The target is a putative metallo-hydrolase from Eubacteriales: MIIKTITGGIFDSISYLICEGDKAAVIDLGVKSEKILAAAAEMKVSIEKIIMTHGHIDHIVELDHILEKTNAKAYIHVDDEPALTDAKLNVSAFTFSHQTINSRCELLRDGSVLKVGSLELKVIHTPGHSPGSICILAGSSLFSGDTLFCNGYGTVELPNGDFEEIYRSITDILFNLPEDTTVYPGHGSSTSIEQEKRTNPIRHAVEW

The starting binder is a nanobody: EVQLVESGGGLVQAGGSLRLSCVASGINSNLGLAAWYRQPPGNERDWVATISFKQTKYADSVKGRFTVSRDNAKNTLYLQMNSLEPEDTATYYCWDFRRAIWGQGTLVTVSS

Predicted starting complex, target first:
Amino acid sequence: MIIKTITGGIFDSISYLICEGDKAAVIDLGVKSEKILAAAAEMKVSIEKIIMTHGHIDHIVELDHILEKTNAKAYIHVDDEPALTDAKLNVSAFTFSHQTINSRCELLRDGSVLKVGSLELKVIHTPGHSPGSICILAGSSLFSGDTLFCNGYGTVELPNGDFEEIYRSITDILFNLPEDTTVYPGHGSSTSIEQEKRTNPIRHAVEW
Amino acid sequence: EVQLVESGGGLVQAGGSLRLSCVASGINSNLGLAAWYRQPPGNERDWVATISFKQTKYADSVKGRFTVSRDNAKNTLYLQMNSLEPEDTATYYCWDFRRAIWGQGTLVTVSS
């Protein structure tokens, strides 16, 4: 498995190209499709799957365009599917763009497993930043979207955010992963479960 | 956009006191669940104190010397630091749990 980090998306969002043999998956679509397609061509891989970690515009914006250029299937968690067509839920209404997505996605749930060649991509439902926020576990690599960041986590002040949910998603689910798990977030630097268990501010929340 | 701005840092002699402030700017910038952290030179950020509407908690190293409080009308979090020791030298940051943002930091230097 080879991971290509593709930066420069809307709001400094990050897309990932996960390569296994001659096949690949893309995680999140805030980066221009041409950069993703150029990376796939350089790696000599076919994009089979496109997985959105959640339904905010900086992670979904390029979906219609990239599907016109590939034979890939697109995936989103069932609880964030409404954001594809609702500019308030995907927060594009607050950016003067009011963007929606016309393409249809396959719907994921907690425990869904996708394959890229011989690689298994395991879906973990981690609500809180959005209702349909997920992480994707591939071997010892976690693609955390906007649930877990280096020394932080996703805001819960956007539509349908919930602090109690993100707290449980991080402390009860993600912090129980192997400590040597590398975290590839939707924004900012990579980290590890070991580091975030030690340093993440979520761990010092008290009864609120 | 909401921002957190810390102030009140500076140079102080051991045994002295300082009060730090963290002001949240922006509409609806209530600091309901918030914390203070500090980063000693060359080290990671360490938790200092957390405050909610219901309770406060402190790191063992600061209990009895530091008091966290807030003024909701001013959207301001305070850290009163008494009996300062050279080991308290650090950049102090505030954290807002719901917005998931850090402040810019304010430097406290405690001389022996």

The site comprises the target's loop from N151 to E157, its helical residue F163, and its C-terminal stretch from R198 to W208. The binder meets it with its three CDR loops and part of its framework. Both chains are numbered sequentially, without an antibody numbering scheme.

All structures and outcomes here come from computer modelling, not laboratory measurement. Each round makes replacements in the parent, the best design so far.

## Round 1: S52M and R98L

The binder's S52, in CDR2, hydrogen-bonds to the target's E207 backbone and lies against W208. Its R98, in CDR3, bonds to the T155 and V156 backbone and forms a salt bridge with E157.

The pair is predicted to diminish binding sharply. No reliable complex emerges, perhaps because hydrophobic side chains cannot supply the serine's hydrogen bond or the arginine's charge.

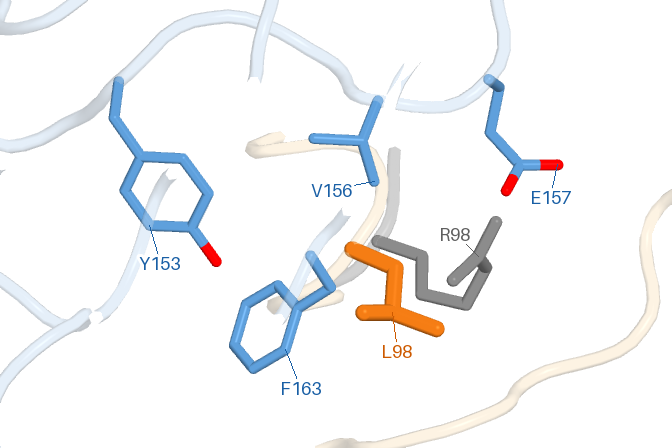
R98L, overlaid on the parent's pose near target V156 and E157, with the old side chain gray, the new one orange and target residues blue. Only one of the repeated predictions is pictured each time, with dashes for its possible hydrogen bonds; some don't hold up in repeat predictions, and the text doesn't count them.

## Round 2: F97K and A100G

In CDR3, F97 rests against the target's F163, H204 and A205, while its backbone bonds to Y153. Binder A100 also touches Y153.

Predicted binding is greatly diminished, and the binder's placement becomes uncertain. Lysine may put a charge in largely nonpolar surroundings, while glycine may loosen the loop.

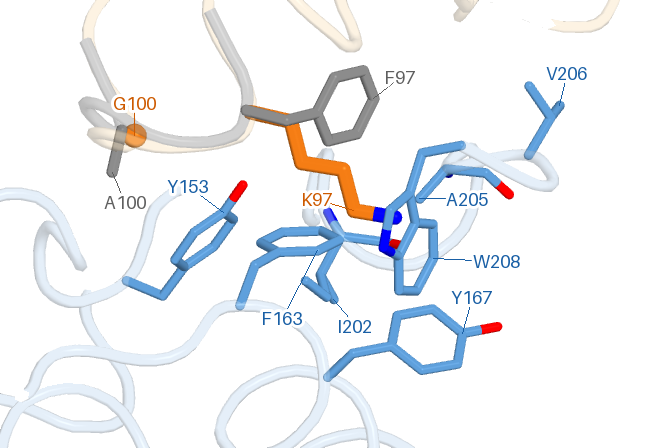
F97K and A100G, overlaid on the parent's pose near target Y153, F163 and A205.

## Round 3: S52E and Q55N

Both replacements fall in CDR2, where S52 meets the target's E207 and W208, and Q55 meets V206.

Together they are predicted to diminish binding. Neither new residue holds a contact, and binder K54 stops leaning on E207 and W208. Glutamate may be repelled by E207, and asparagine may be too short to reach V206.

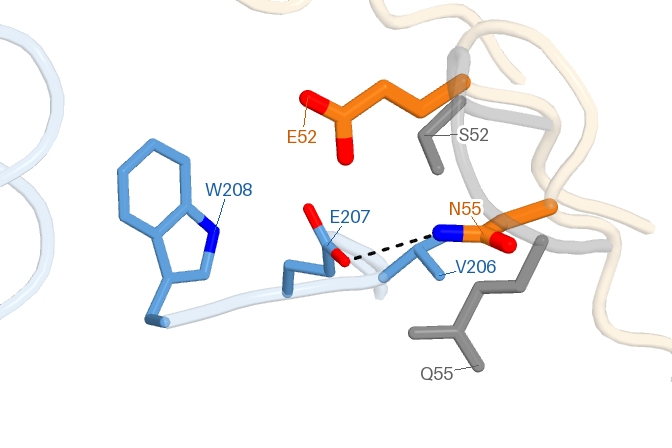
S52E and Q55N beside target V206, E207 and W208.

## Round 4: S52R and F97Q

These replacements exchange the binder's serine beside target E207 and its aromatic ring beside target F163.

The model predicts much diminished binding and finds no dependable arrangement. Arginine could crowd CDR2 despite complementing E207's charge, and glutamine offers less nonpolar surface than phenylalanine.

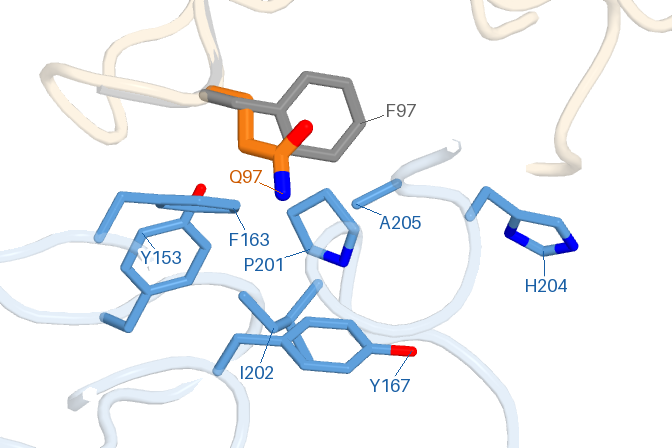
F97Q, overlaid on the parent's pose near target F163, H204 and A205.

## Round 5: K57Y and A100S

Binder K57, in CDR2, lies against the target's V206, and A100 against its Y153.

This variant is predicted to diminish binding severely. Both contacts survive, and S100 adds a hydrogen bond to the Y153 backbone, so local contacts do not explain the result. A shift in CDR2 may contribute, since S52 loses its bond to E207 and K54 its packing on E207 and W208.

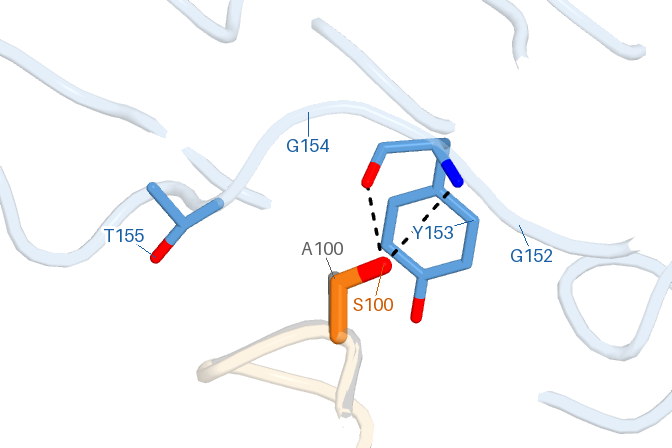
A100S beside target G152 to T155.

## Round 6: F53R and R99M

Binder F53, in CDR2, has no lasting contact with the target. R99, in CDR3, touches E157 and bonds through its backbone to T155.

The replacements are predicted to boost binding, and the variant becomes the parent. M99 keeps the backbone bond but loses the E157 contact, and R53 engages nothing consistently. The contacts leave the gain unexplained, and neither replacement can be credited alone.

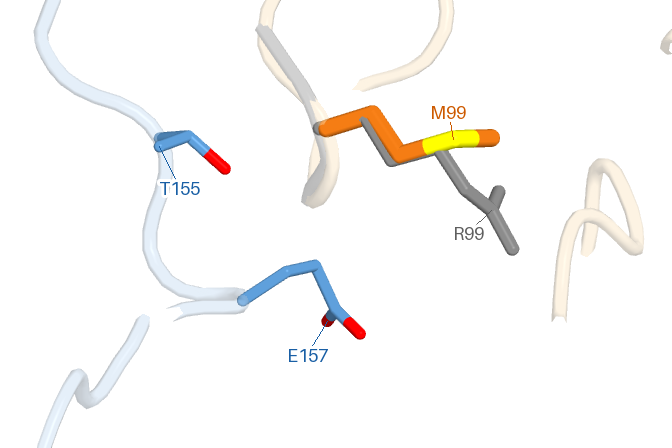
R99M beside target T155 and E157.

## Round 7: L33F and F97I

L33, in CDR1, touches the target's F163 and W208. Binder F97 also touches F163, along with H204 and A205.

A steep drop in binding is predicted. F33 loses F163, I97 loses H204, and the hydrogen bonds from binder Y37 to H204 and S52 to E207 disappear. Both new residues are hydrophobic, so shape is the likelier problem.

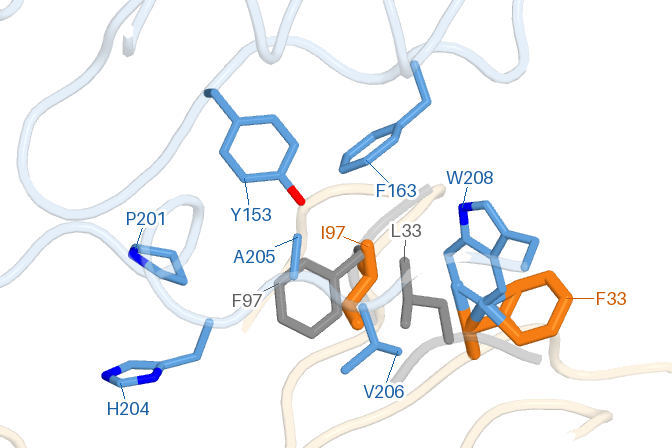
F97I and L33F near target F163, H204 and W208.

## Round 8: F97Y and R98F

Binder F97 presents a plain ring to target F163, H204 and A205, while R98 pairs its charge with E157.

The combination is predicted to boost binding and is carried forward as the parent. Y97 adds hydrogen bonds to the target backbone at P201, H204 and A205. F98 keeps the backbone bonds to T155 and V156 and reaches F163 and W208. These gains plausibly outweigh losing the salt bridge and binder Y37's bond to H204.

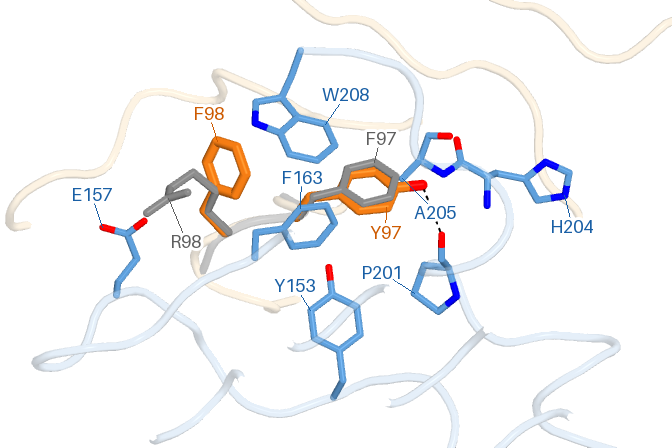
F97Y and R98F among target F163, P201, H204, A205 and W208.

## Round 9: L33G and Y97S

Two large binder side chains give way to small ones: L33, against target F163 and W208, and Y97, bonded to the backbone at P201, H204 and A205.

Modelled binding diminishes dramatically. G33 only grazes W208, and S97 only grazes Y153 and T155. Binder R53 and R70 now reach W208, but K54 lets go of it. Beside F98, the small residues apparently leave the interface poorly seated.

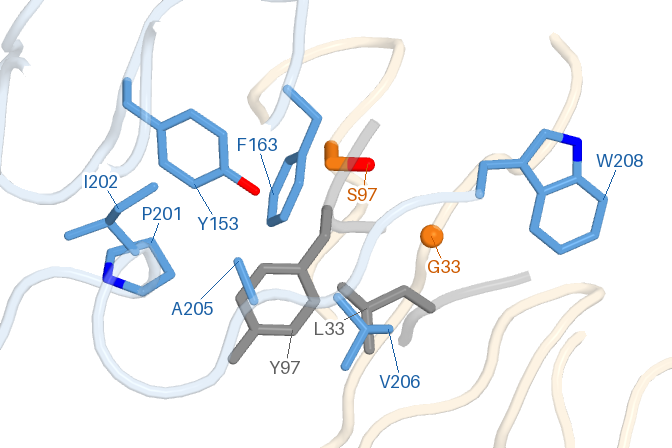
Y97S and L33G near target Y153, F163 and W208.

## Round 10: R53Y, K54R and Y97F

Binder R53 has no regular partner, whereas K54 forms a salt bridge with target E207 and bonds to the W208 backbone. Y97 carries the hydroxyl added in round 8.

The three are predicted to diminish binding heavily. Y53 finds L158, R54 loses hold of the target, and F97 touches only T155. Since phenylalanine sat well at 97 earlier, this suggests a displaced binder, beyond the simple loss of a hydroxyl.

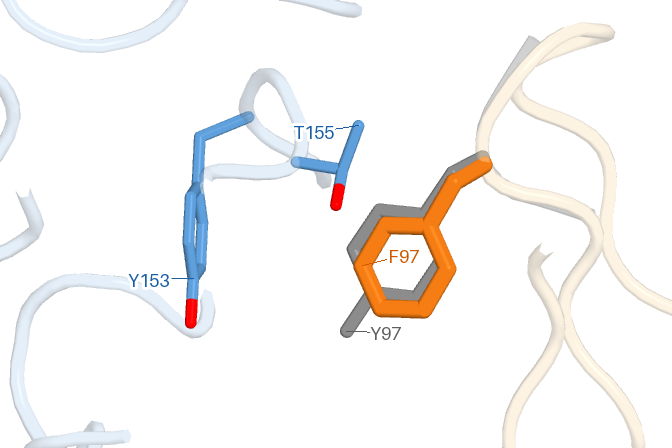
Y97F near target Y153 and T155, with the parent overlaid on the new pose.

## Round 11: N28A, K54M and F98N

N28, in CDR1, brushes the target's E157. Binder K54 pairs with E207, and F98 spans V156, E157, F163 and W208.

The prediction is diminished binding. A28 still brushes E157, and M54 keeps its packing without the polar bonds. N98 retains the backbone bonds but misses F163 and W208. Offering neither a ring nor a charge, it may anchor the loop less well.

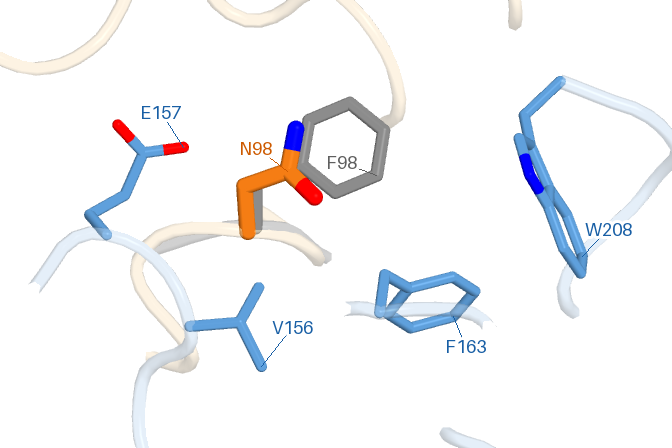
F98N near target V156, E157, F163 and W208.

## Round 12: N28D, Y97H and F98W

Binder N28 sits at the edge of target E157, while Y97 and F98 both contact F163.

Binding is expected to diminish greatly, with no trustworthy complex to inspect. Aspartate may repel E157, histidine may miss tyrosine's hydrogen bonds, and tryptophan may be too bulky.

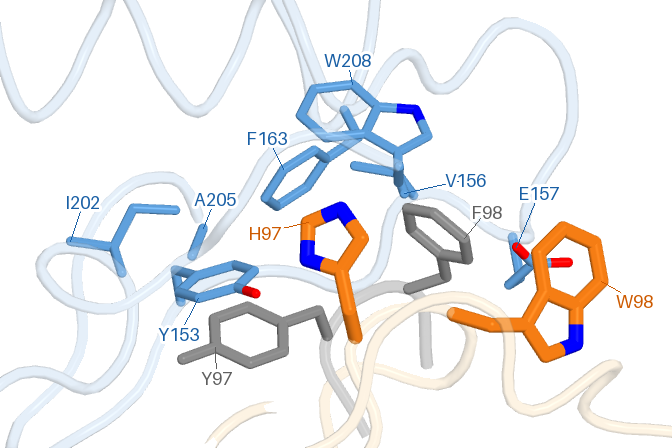
Y97H and F98W, overlaid on the parent's pose near target F163, A205 and W208.

## Round 13: K54R and W95D

Binder K54 engages target E207 and W208. W95, at the base of CDR3, rests on Y153 and P201.

This pair is predicted to diminish binding drastically, leaving the binder without a settled position. K54R preserves charge, whereas W95D swaps a broad ring for a small acid. The latter seems more disruptive, though K54R also featured in round 10's decline.

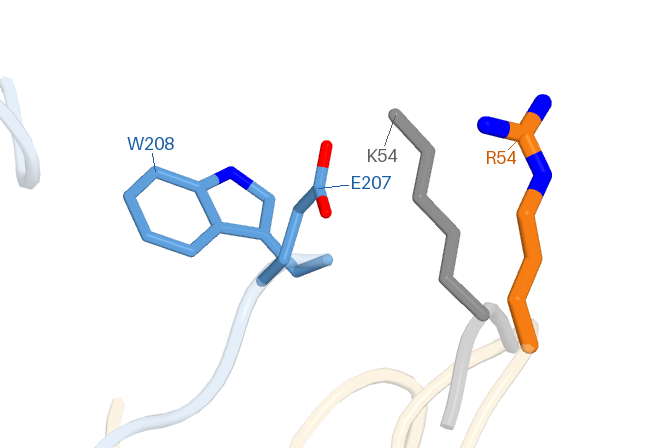
K54R, overlaid on the parent's pose beside target E207 and W208.

## Round 14: L33G, Y97S and F98R

The binder's L33, Y97 and F98 all contact target F163, and L33 and F98 also touch W208.

The set is predicted to boost binding, making this the new parent. R98 forms salt bridges with E157 and E207, while binder K54 gives up E207. S97 bonds to the Y153 and V206 backbone, and binder R53 and R70 meet W208.

This variant differs from that of round 9 only at 98, so arginine accounts for the reversal. The small residues at 33 and 97 probably give it room to reach E207, which it did not do in the starting design.

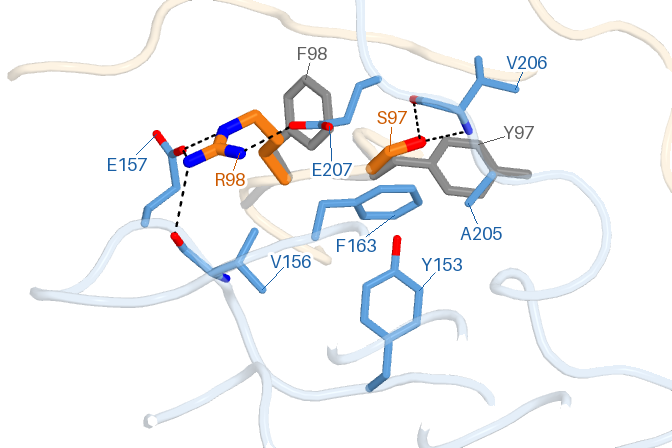
F98R and Y97S near target E157, V206 and E207.

## Round 15: T50I, S52A and R98I

Binder T50 hydrogen-bonds to the target's H204 backbone, S52 touches V206 and W208, and R98 bridges E157 and E207.

The model forecasts strongly diminished binding and cannot place the binder with confidence. All three replacements remove polar groups, and the loss of R98's salt bridges is a likely contributor.

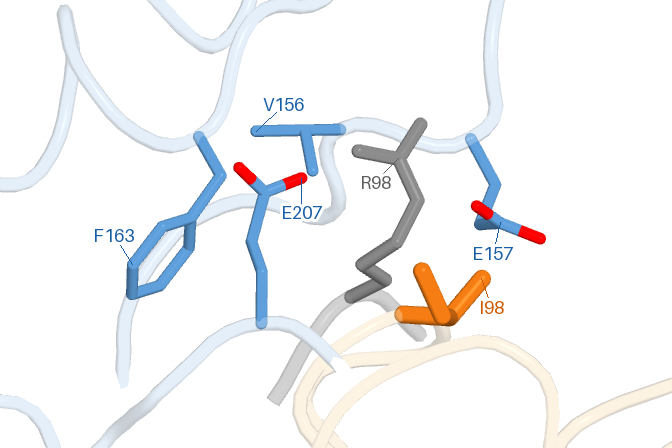
R98I, overlaid on the parent's pose near target E157 and E207.

## Round 16: G33W and A100Y

Binder G33 skims target V206 to W208, and A100 lies against Y153 and T155.

These replacements are predicted to diminish binding substantially, and no credible complex results. Large rings probably crowd positions where the partners approach closely.

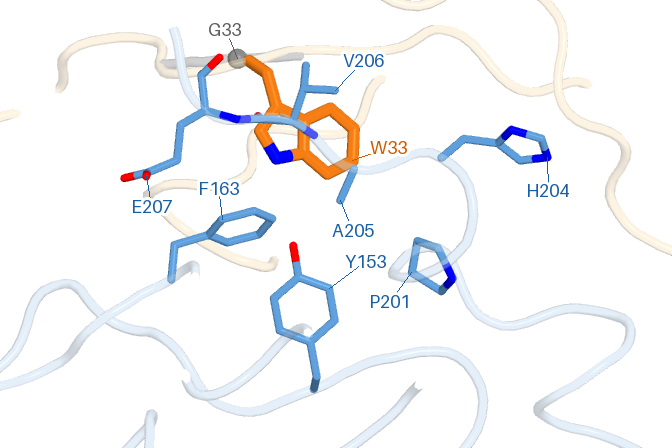
G33W, overlaid on the parent's pose near target F163, V206 and E207.

## What the target wants

The best design comes from round 14 and differs from the start by L33G, F53R, F97S and R99M. It has a confidently modelled interface and is predicted to bind far better than the starting binder.

Its sequence is: EVQLVESGGGLVQAGGSLRLSCVASGINSNLGGAAWYRQPPGNERDWVATISRKQTKYADSVKGRFTVSRDNAKNTLYLQMNSLEPEDTATYYCWDSRMAIWGQGTLVTVSS

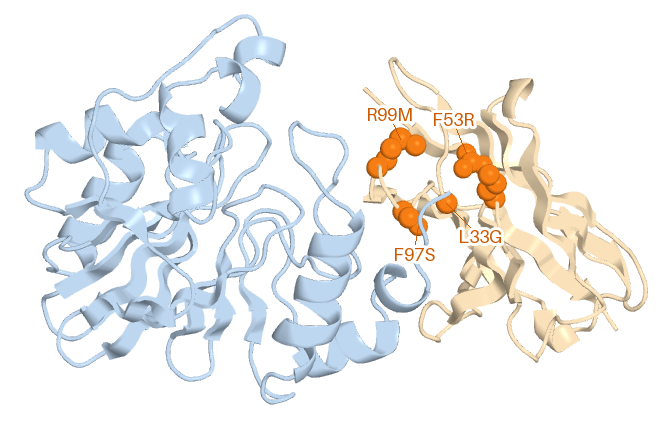
The final complex, with the target pale blue, the binder pale orange and side chains that differ from the start as orange spheres.

The predictions favor a CDR3 whose backbone at 97 to 99 hydrogen-bonds to the target's Y153, T155 and V156. Side chains at binder positions 33, 97 and 98 need choosing together. Leucine, tyrosine and phenylalanine suit the surface around target F163, but glycine, serine and arginine do better, with R98 pairing with E157 and E207.

Around this core, the favored design keeps aromatic Y37, W47, W95 and W102 against the target's Y153, P201 and H204. It also keeps acidic E44 opposite target R198, and small, polar T50 and S52 beside V206. The framework contacts at 37, 44, 47 and 102 were never varied.

The predictions discourage small residues at 33 and 97 without R98, bulky rings at 33, and replacing S52, W95 or A100. These cautions come from combined replacements, so each is provisional for any single position.